The target was a phage transcriptional regulator from Arsenophonus, or possibly one domain of it: MKSIDKDTPQFTLPSMIPTDIAITLSGKSKALFYYAKRFDPHFPQGVLMQHNGRSRVMYPTAEICQYFKVEA

The starting binder was an antibody Fv, with a heavy and a light variable domain: VH: EVQLVESGGGLVQPGGSLRLSCAASGFSISSYGMHWVRQAPGKGLEWVAATSKILDIITYADSVKGRFTISADTSKNTAYLQMNSLRAEDTAVYYCARNDYDLPHALDYWGQGTLVTVSS VL: DIQMTQSPSSLSASVGDRVTITCRASQSIDSYLAWYQQKPGKAPKLLIYSATSLQSGVPSRFSGSRSGTDFTLTISSLQPEDFATYYCQQSYILITFGQGTKVEIK

The site was a mostly helical stretch of the target, from K28 to D40, along with Y67. At the start, heavy-chain I54, L55 and Y101 gathered around target L32, while heavy-chain H35, L55, N99 and Y101 met target Y35. Target F39 lay against both antibody chains, and target R38 formed hydrogen bonds with light-chain Y32 and the backbone of light-chain L94.

Numbering runs sequentially along each chain, without a standard antibody scheme. All the structures and binding effects were computed, so experiments might tell a different story. Each design was compared with the baseline, meaning the best sequence up to that point.

A note first on light-chain Y32->W: predicted binding went down. The tyrosine had rested against target R38 and hydrogen-bonded to it. Tryptophan offers a broader ring but lacks the hydroxyl, which may have mattered in this setting. The variant could not be placed reliably on the target, so that remained a guess.

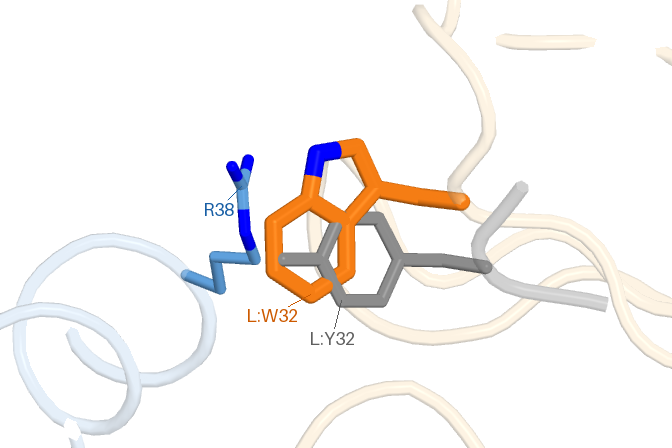
Light-chain Y32->W is shown beside target R38, with the old side chain gray, the new one orange and the target blue. Dashes in these pictures mark polar contacts in a single prediction; some don't hold up in repeat predictions, and the text doesn't count them.

Predicted binding by the heavy-chain G33->L + I57->L + Y101->R variant trailed that of the baseline by a wide margin. The glycine had grazed target Y35, the isoleucine had covered target A36 and D40, and the tyrosine had lain against target L32 and Y35. No dependable structure emerged. Added bulk or a new charge beside this largely hydrophobic patch could have been responsible.

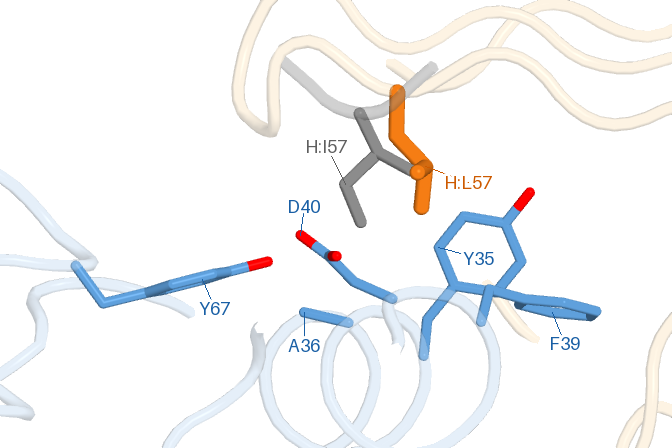
Heavy-chain I57->L is shown with target Y35, A36, F39, D40 and Y67.

Now, when it came to heavy-chain H105->S, modelled binding got better. In CDR-H3, the histidine had pressed against target R38, whereas serine only brushed it. Giving up a contact can evidently pay, perhaps here because a smaller neighbor let the arginine settle more comfortably. This design became the baseline.

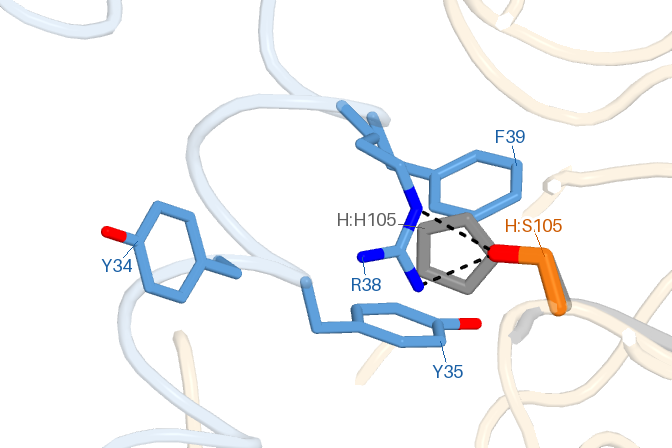
Heavy-chain H105->S is shown with target Y34, Y35, R38 and F39.

For heavy-chain D56->G + T59->F + light-chain Y32->A, affinity was estimated to be far lower than the baseline's. The aspartate had scarcely reached target K69, but the threonine had hydrogen-bonded to the backbone of target F39 and touched target P41. Phenylalanine cannot make that side-chain bond, and alanine cannot replace a ring against target R38. Either loss was a plausible cause, though the new arrangement was uncertain.

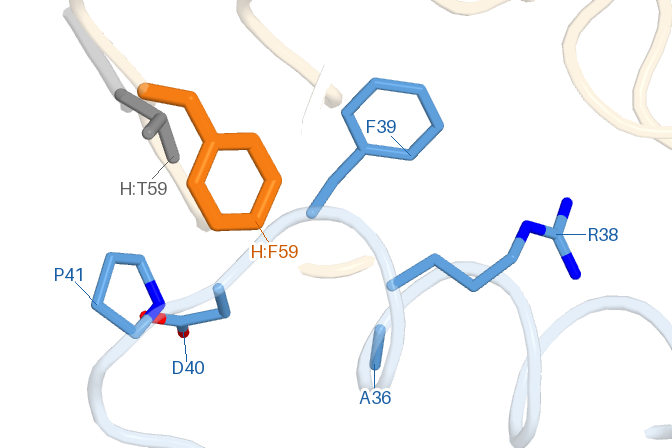
Heavy-chain T59->F is laid onto the earlier design's pose, near target F39, D40 and P41.

The model suggested that heavy-chain G33->A + light-chain Y32->W + I93->N left affinity higher than before. Alanine's methyl group now rested on target Y35, the tryptophan kept a ring against target R38, and light-chain position 93 stayed marginal. Heavy-chain W47 gained contact with target F39, and heavy-chain S52 reached target Y35 as heavy-chain N99 let go of it.

A snugger fit around target Y35 was a reasonable explanation, but no single change could take the credit. All three were carried forward, including the tryptophan that had been unfavorable alone in the starting antibody.

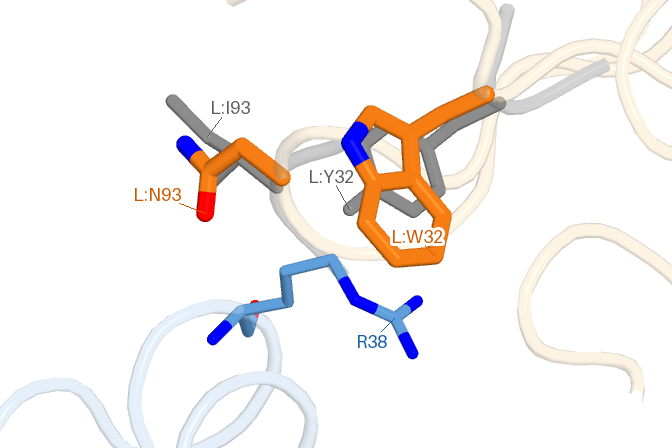
Light-chain Y32->W + I93->N is shown beside target R38.

In the heavy-chain A33->F variant, predicted recognition of the target was much poorer than in the baseline. Alanine had fitted against target Y35, whereas phenylalanine gave no trustworthy complex. This CDR-H1 position probably had room for a methyl group and little more.

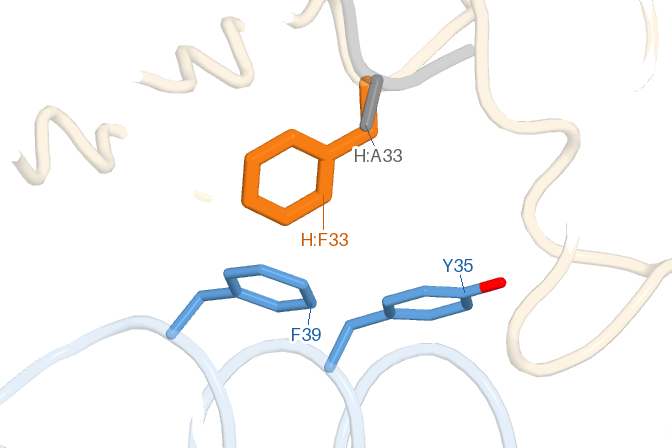
Heavy-chain A33->F is shown with target Y35 and F39.

A note on heavy-chain S31->D + P104->H: computed binding went up. Neither new residue held a steady contact with the target, and the proline's backbone hydrogen bond to target R38 disappeared. That arginine also traded a bond to the backbone of light-chain S91 for one to that of light-chain Y92. Target Y35 regained heavy-chain N99 but lost its hydrogen bond with heavy-chain H35, while heavy-chain S105 settled against target F39.

The benefit may have been indirect, perhaps from CDR-H3 relaxing without its proline, though the contacts did not settle the matter. Both changes joined the baseline.

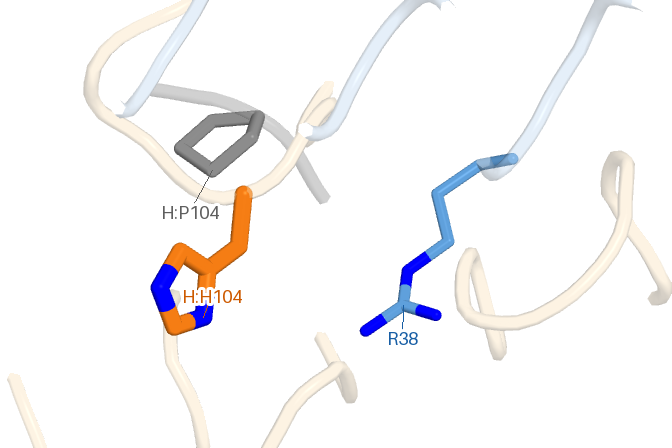
Heavy-chain P104->H is shown beside target R38.

Binding by the heavy-chain L55->M + I57->P variant was predicted to fall far behind the baseline's. These CDR-H2 residues had together covered target K28, L32, Y35, A36 and D40. Methionine kept only target Y35 and A36, and proline merely skimmed target D40. A new backbone hydrogen bond from heavy-chain T51 to target Y35 apparently could not compensate, and proline may also have distorted the loop.

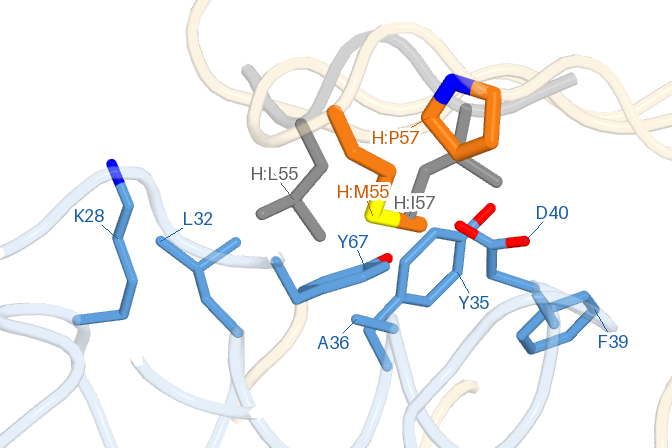
Heavy-chain L55->M + I57->P is shown with target residues including K28, L32, Y35, A36 and D40.

When it came to heavy-chain Y101->L + light-chain I95->P, expected binding got much worse. The tyrosine had spanned target A31, L32 and Y35, and the isoleucine had supported target F39. With no reliable placement for the variant, one could only infer that removing a broad ring, constraining CDR-L3, or both had spoiled the hydrophobic fit.

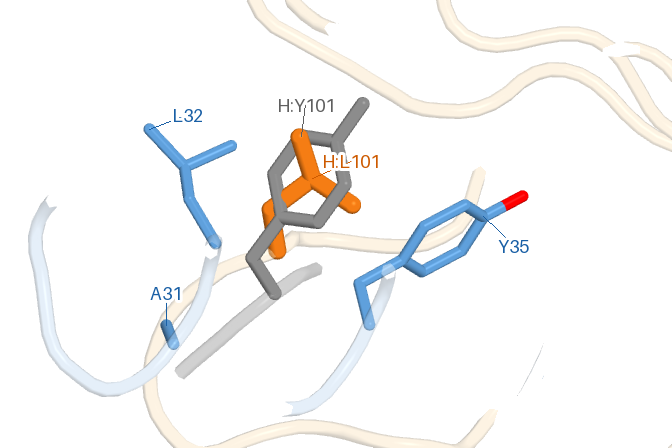
Heavy-chain Y101->L is shown with target A31, L32 and Y35.

The heavy-chain S105->Y variant's affinity was estimated to be lower than the baseline's. Serine had leaned only on target F39. Tyrosine reached target Y34, Y35, R38 and F39 and hydrogen-bonded to the target backbone at A31 and Y35, while heavy-chain N99 lost its hold on target Y35. The richer contacts did not explain the decline. Since serine had also outdone histidine, a ring here may have crowded its neighbors.

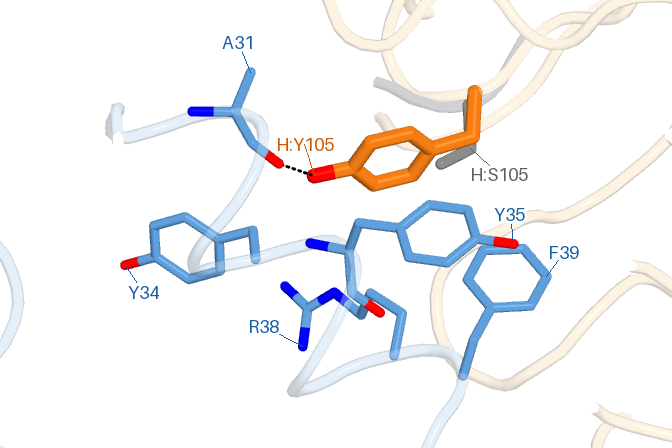
Heavy-chain S105->Y is shown with target A31, Y34, Y35, R38 and F39.

The model suggested that heavy-chain L55->M + light-chain Y92->W left affinity about where it was. Methionine held target K28 and L32 but released Y35 and A36, and heavy-chain T59 gained packing against target F39. Tryptophan preserved both the packing and the hydrogen bond with target R38, understandably, since that bond came from the antibody's backbone. Neither change was kept.

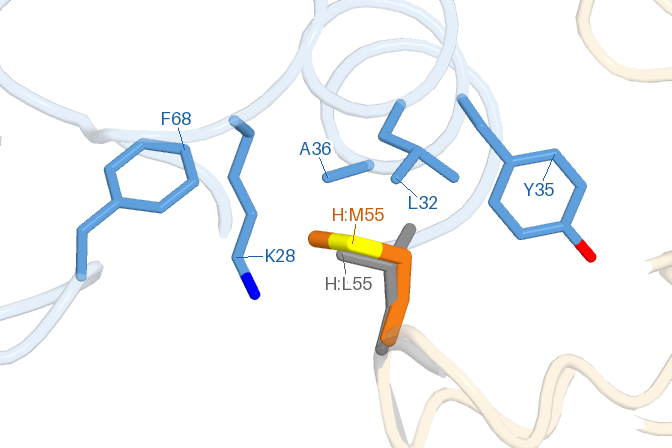
Heavy-chain L55->M is shown with target K28, L32, Y35, A36 and F68.

In the heavy-chain I54->L + H104->G + light-chain W32->Y variant, computed recognition was roughly equal to the baseline's. Leucine still met target L32, glycine just grazed target R38, and tyrosine kept target R38 while losing Y34. The arginine now hydrogen-bonded to heavy-chain S105 and light-chain S91 in place of light-chain Y92. These and other shifts seemed to cancel, and the baseline stood.

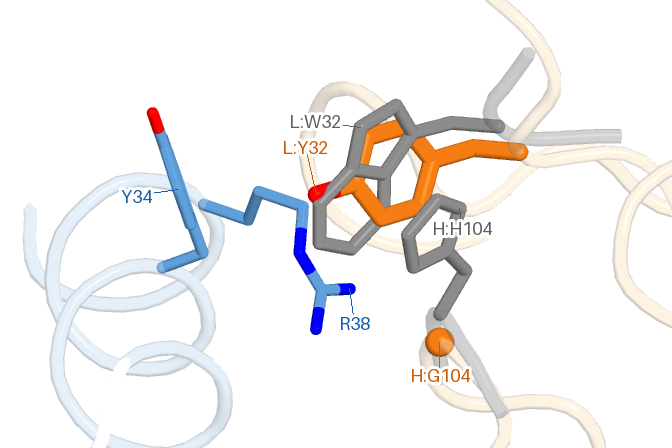
Light-chain W32->Y + heavy-chain H104->G is shown with target Y34 and R38.

A note on heavy-chain I57->V + light-chain Y92->R: predicted binding dropped. The shorter valine left target Y35 and A36, touching target F39 and D40. The new arginine gave up the tyrosine's contacts with target R38 and put a positive charge near target K37. Repulsion, thinner packing or both may have outweighed the hydrogen bonds that target R38 found elsewhere.

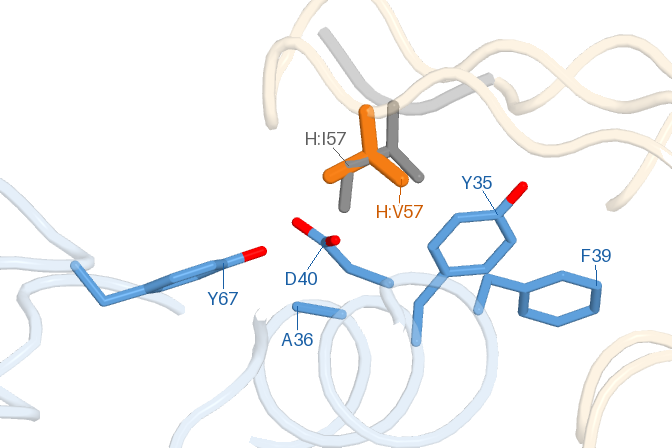
Heavy-chain I57->V is shown with target Y35, A36, F39, D40 and Y67.

Modelled binding by the heavy-chain A33->N + Y101->N + light-chain S91->M variant lagged far behind the baseline's. Heavy-chain N33 still touched target Y35, but heavy-chain N101 retained only target L32. Methionine reached target Y35 and F39, and heavy-chain H35 engaged target Y35, while heavy-chain S52 and S105 lost their packing. Polar amides may have suited this patch poorly, though the three effects could not be separated.

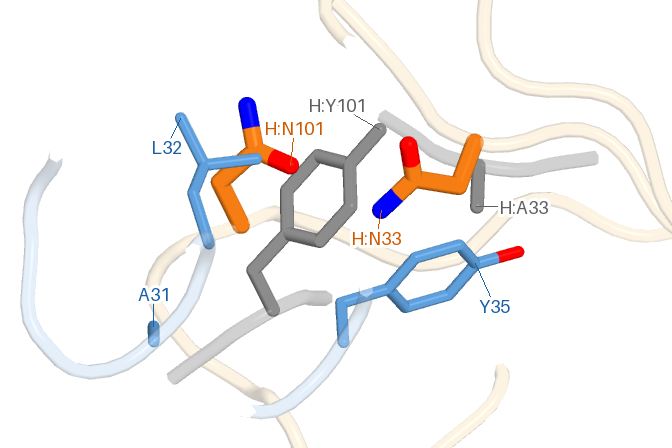
Heavy-chain Y101->N + A33->N is shown with target A31, L32 and Y35.

Now, with heavy-chain A33->K, predicted binding got much worse. A long, charged side chain replaced the methyl group against target Y35, and the model found no convincing way to seat the antibody. As with phenylalanine, lack of space was a likely cause, here perhaps compounded by the cost of burying a charge.

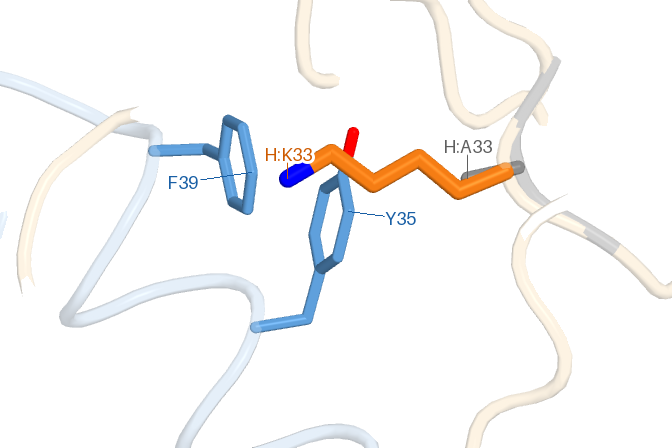
Heavy-chain A33->K is laid onto the earlier design's pose, with target Y35 and F39.

The light-chain I95->L variant's affinity was estimated to be close to the baseline's. Both isomers rested against target F39, suggesting that hydrophobic bulk mattered more there than the exact branching. The baseline kept its isoleucine.

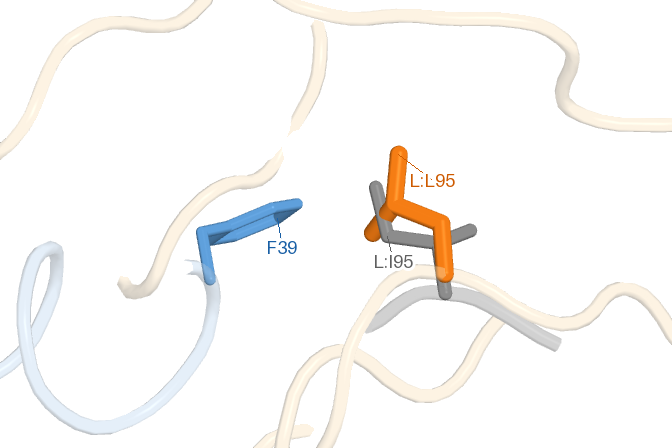
Light-chain I95->L is shown beside target F39.

The model suggested that heavy-chain S52->R left affinity far lower than before. Serine had sat against target Y35, and arginine extended to target L32 as well, while heavy-chain Y101 picked up target Y34. However, heavy-chain W47, L55 and N99 lost contact with target F39, A36 and Y35, respectively. Accommodating a large, charged residue probably disturbed the surrounding fit.

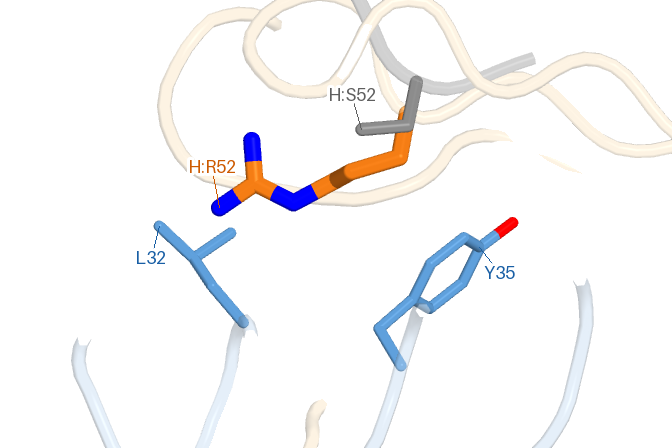
Heavy-chain S52->R is shown with target L32 and Y35.

The best design overall carried heavy-chain S31->D + G33->A + P104->H + H105->S and light-chain Y32->W + I93->N. Its interface was modelled with confidence, and it was predicted to bind far better than the starting antibody.

Its sequence was: VH: EVQLVESGGGLVQPGGSLRLSCAASGFSISDYAMHWVRQAPGKGLEWVAATSKILDIITYADSVKGRFTISADTSKNTAYLQMNSLRAEDTAVYYCARNDYDLHSALDYWGQGTLVTVSS VL: DIQMTQSPSSLSASVGDRVTITCRASQSIDSWLAWYQQKPGKAPKLLIYSATSLQSGVPSRFSGSRSGTDFTLTISSLQPEDFATYYCQQSYNLITFGQGTKVEIK

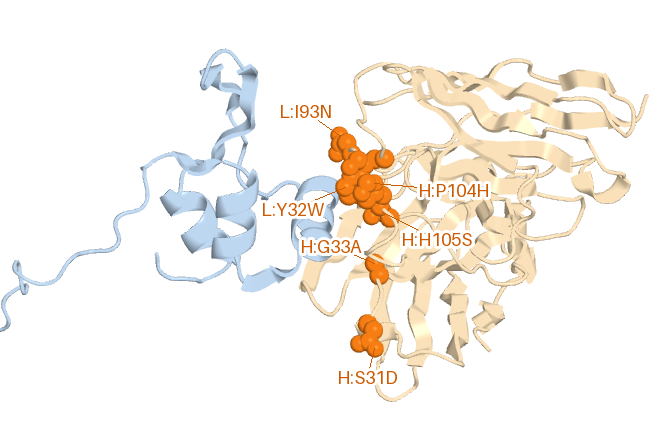
The whole final complex is shown with the target pale blue, the binder pale orange and the side chains that differ from the start as orange spheres.

So what did this target want? The predictions favored a close, largely hydrophobic fit around target L32, Y35 and F39. Aliphatic side chains at heavy-chain 54, 55 and 57, with tyrosine at heavy-chain 101, covered the helix. Heavy-chain H35, W47 and A50 joined light-chain L94 and I95 around target F39, whose backbone hydrogen-bonded to heavy-chain T59. Leucine served about equally well at light-chain 95. Target R38 was best accompanied by aromatic rings at light-chain 32 and 92 and by backbone hydrogen bonds from CDR-L3.

Between those larger contacts, the predictions favored small residues: alanine at heavy-chain 33 and serine at heavy-chain 52 and 105. They argued against bulk at any of the three, even when it added contacts. More tentatively, because those changes came in groups, they also argued against replacing heavy-chain Y101 or T59, putting proline at heavy-chain 57 or light-chain 95, and bringing a positive charge close to target K37.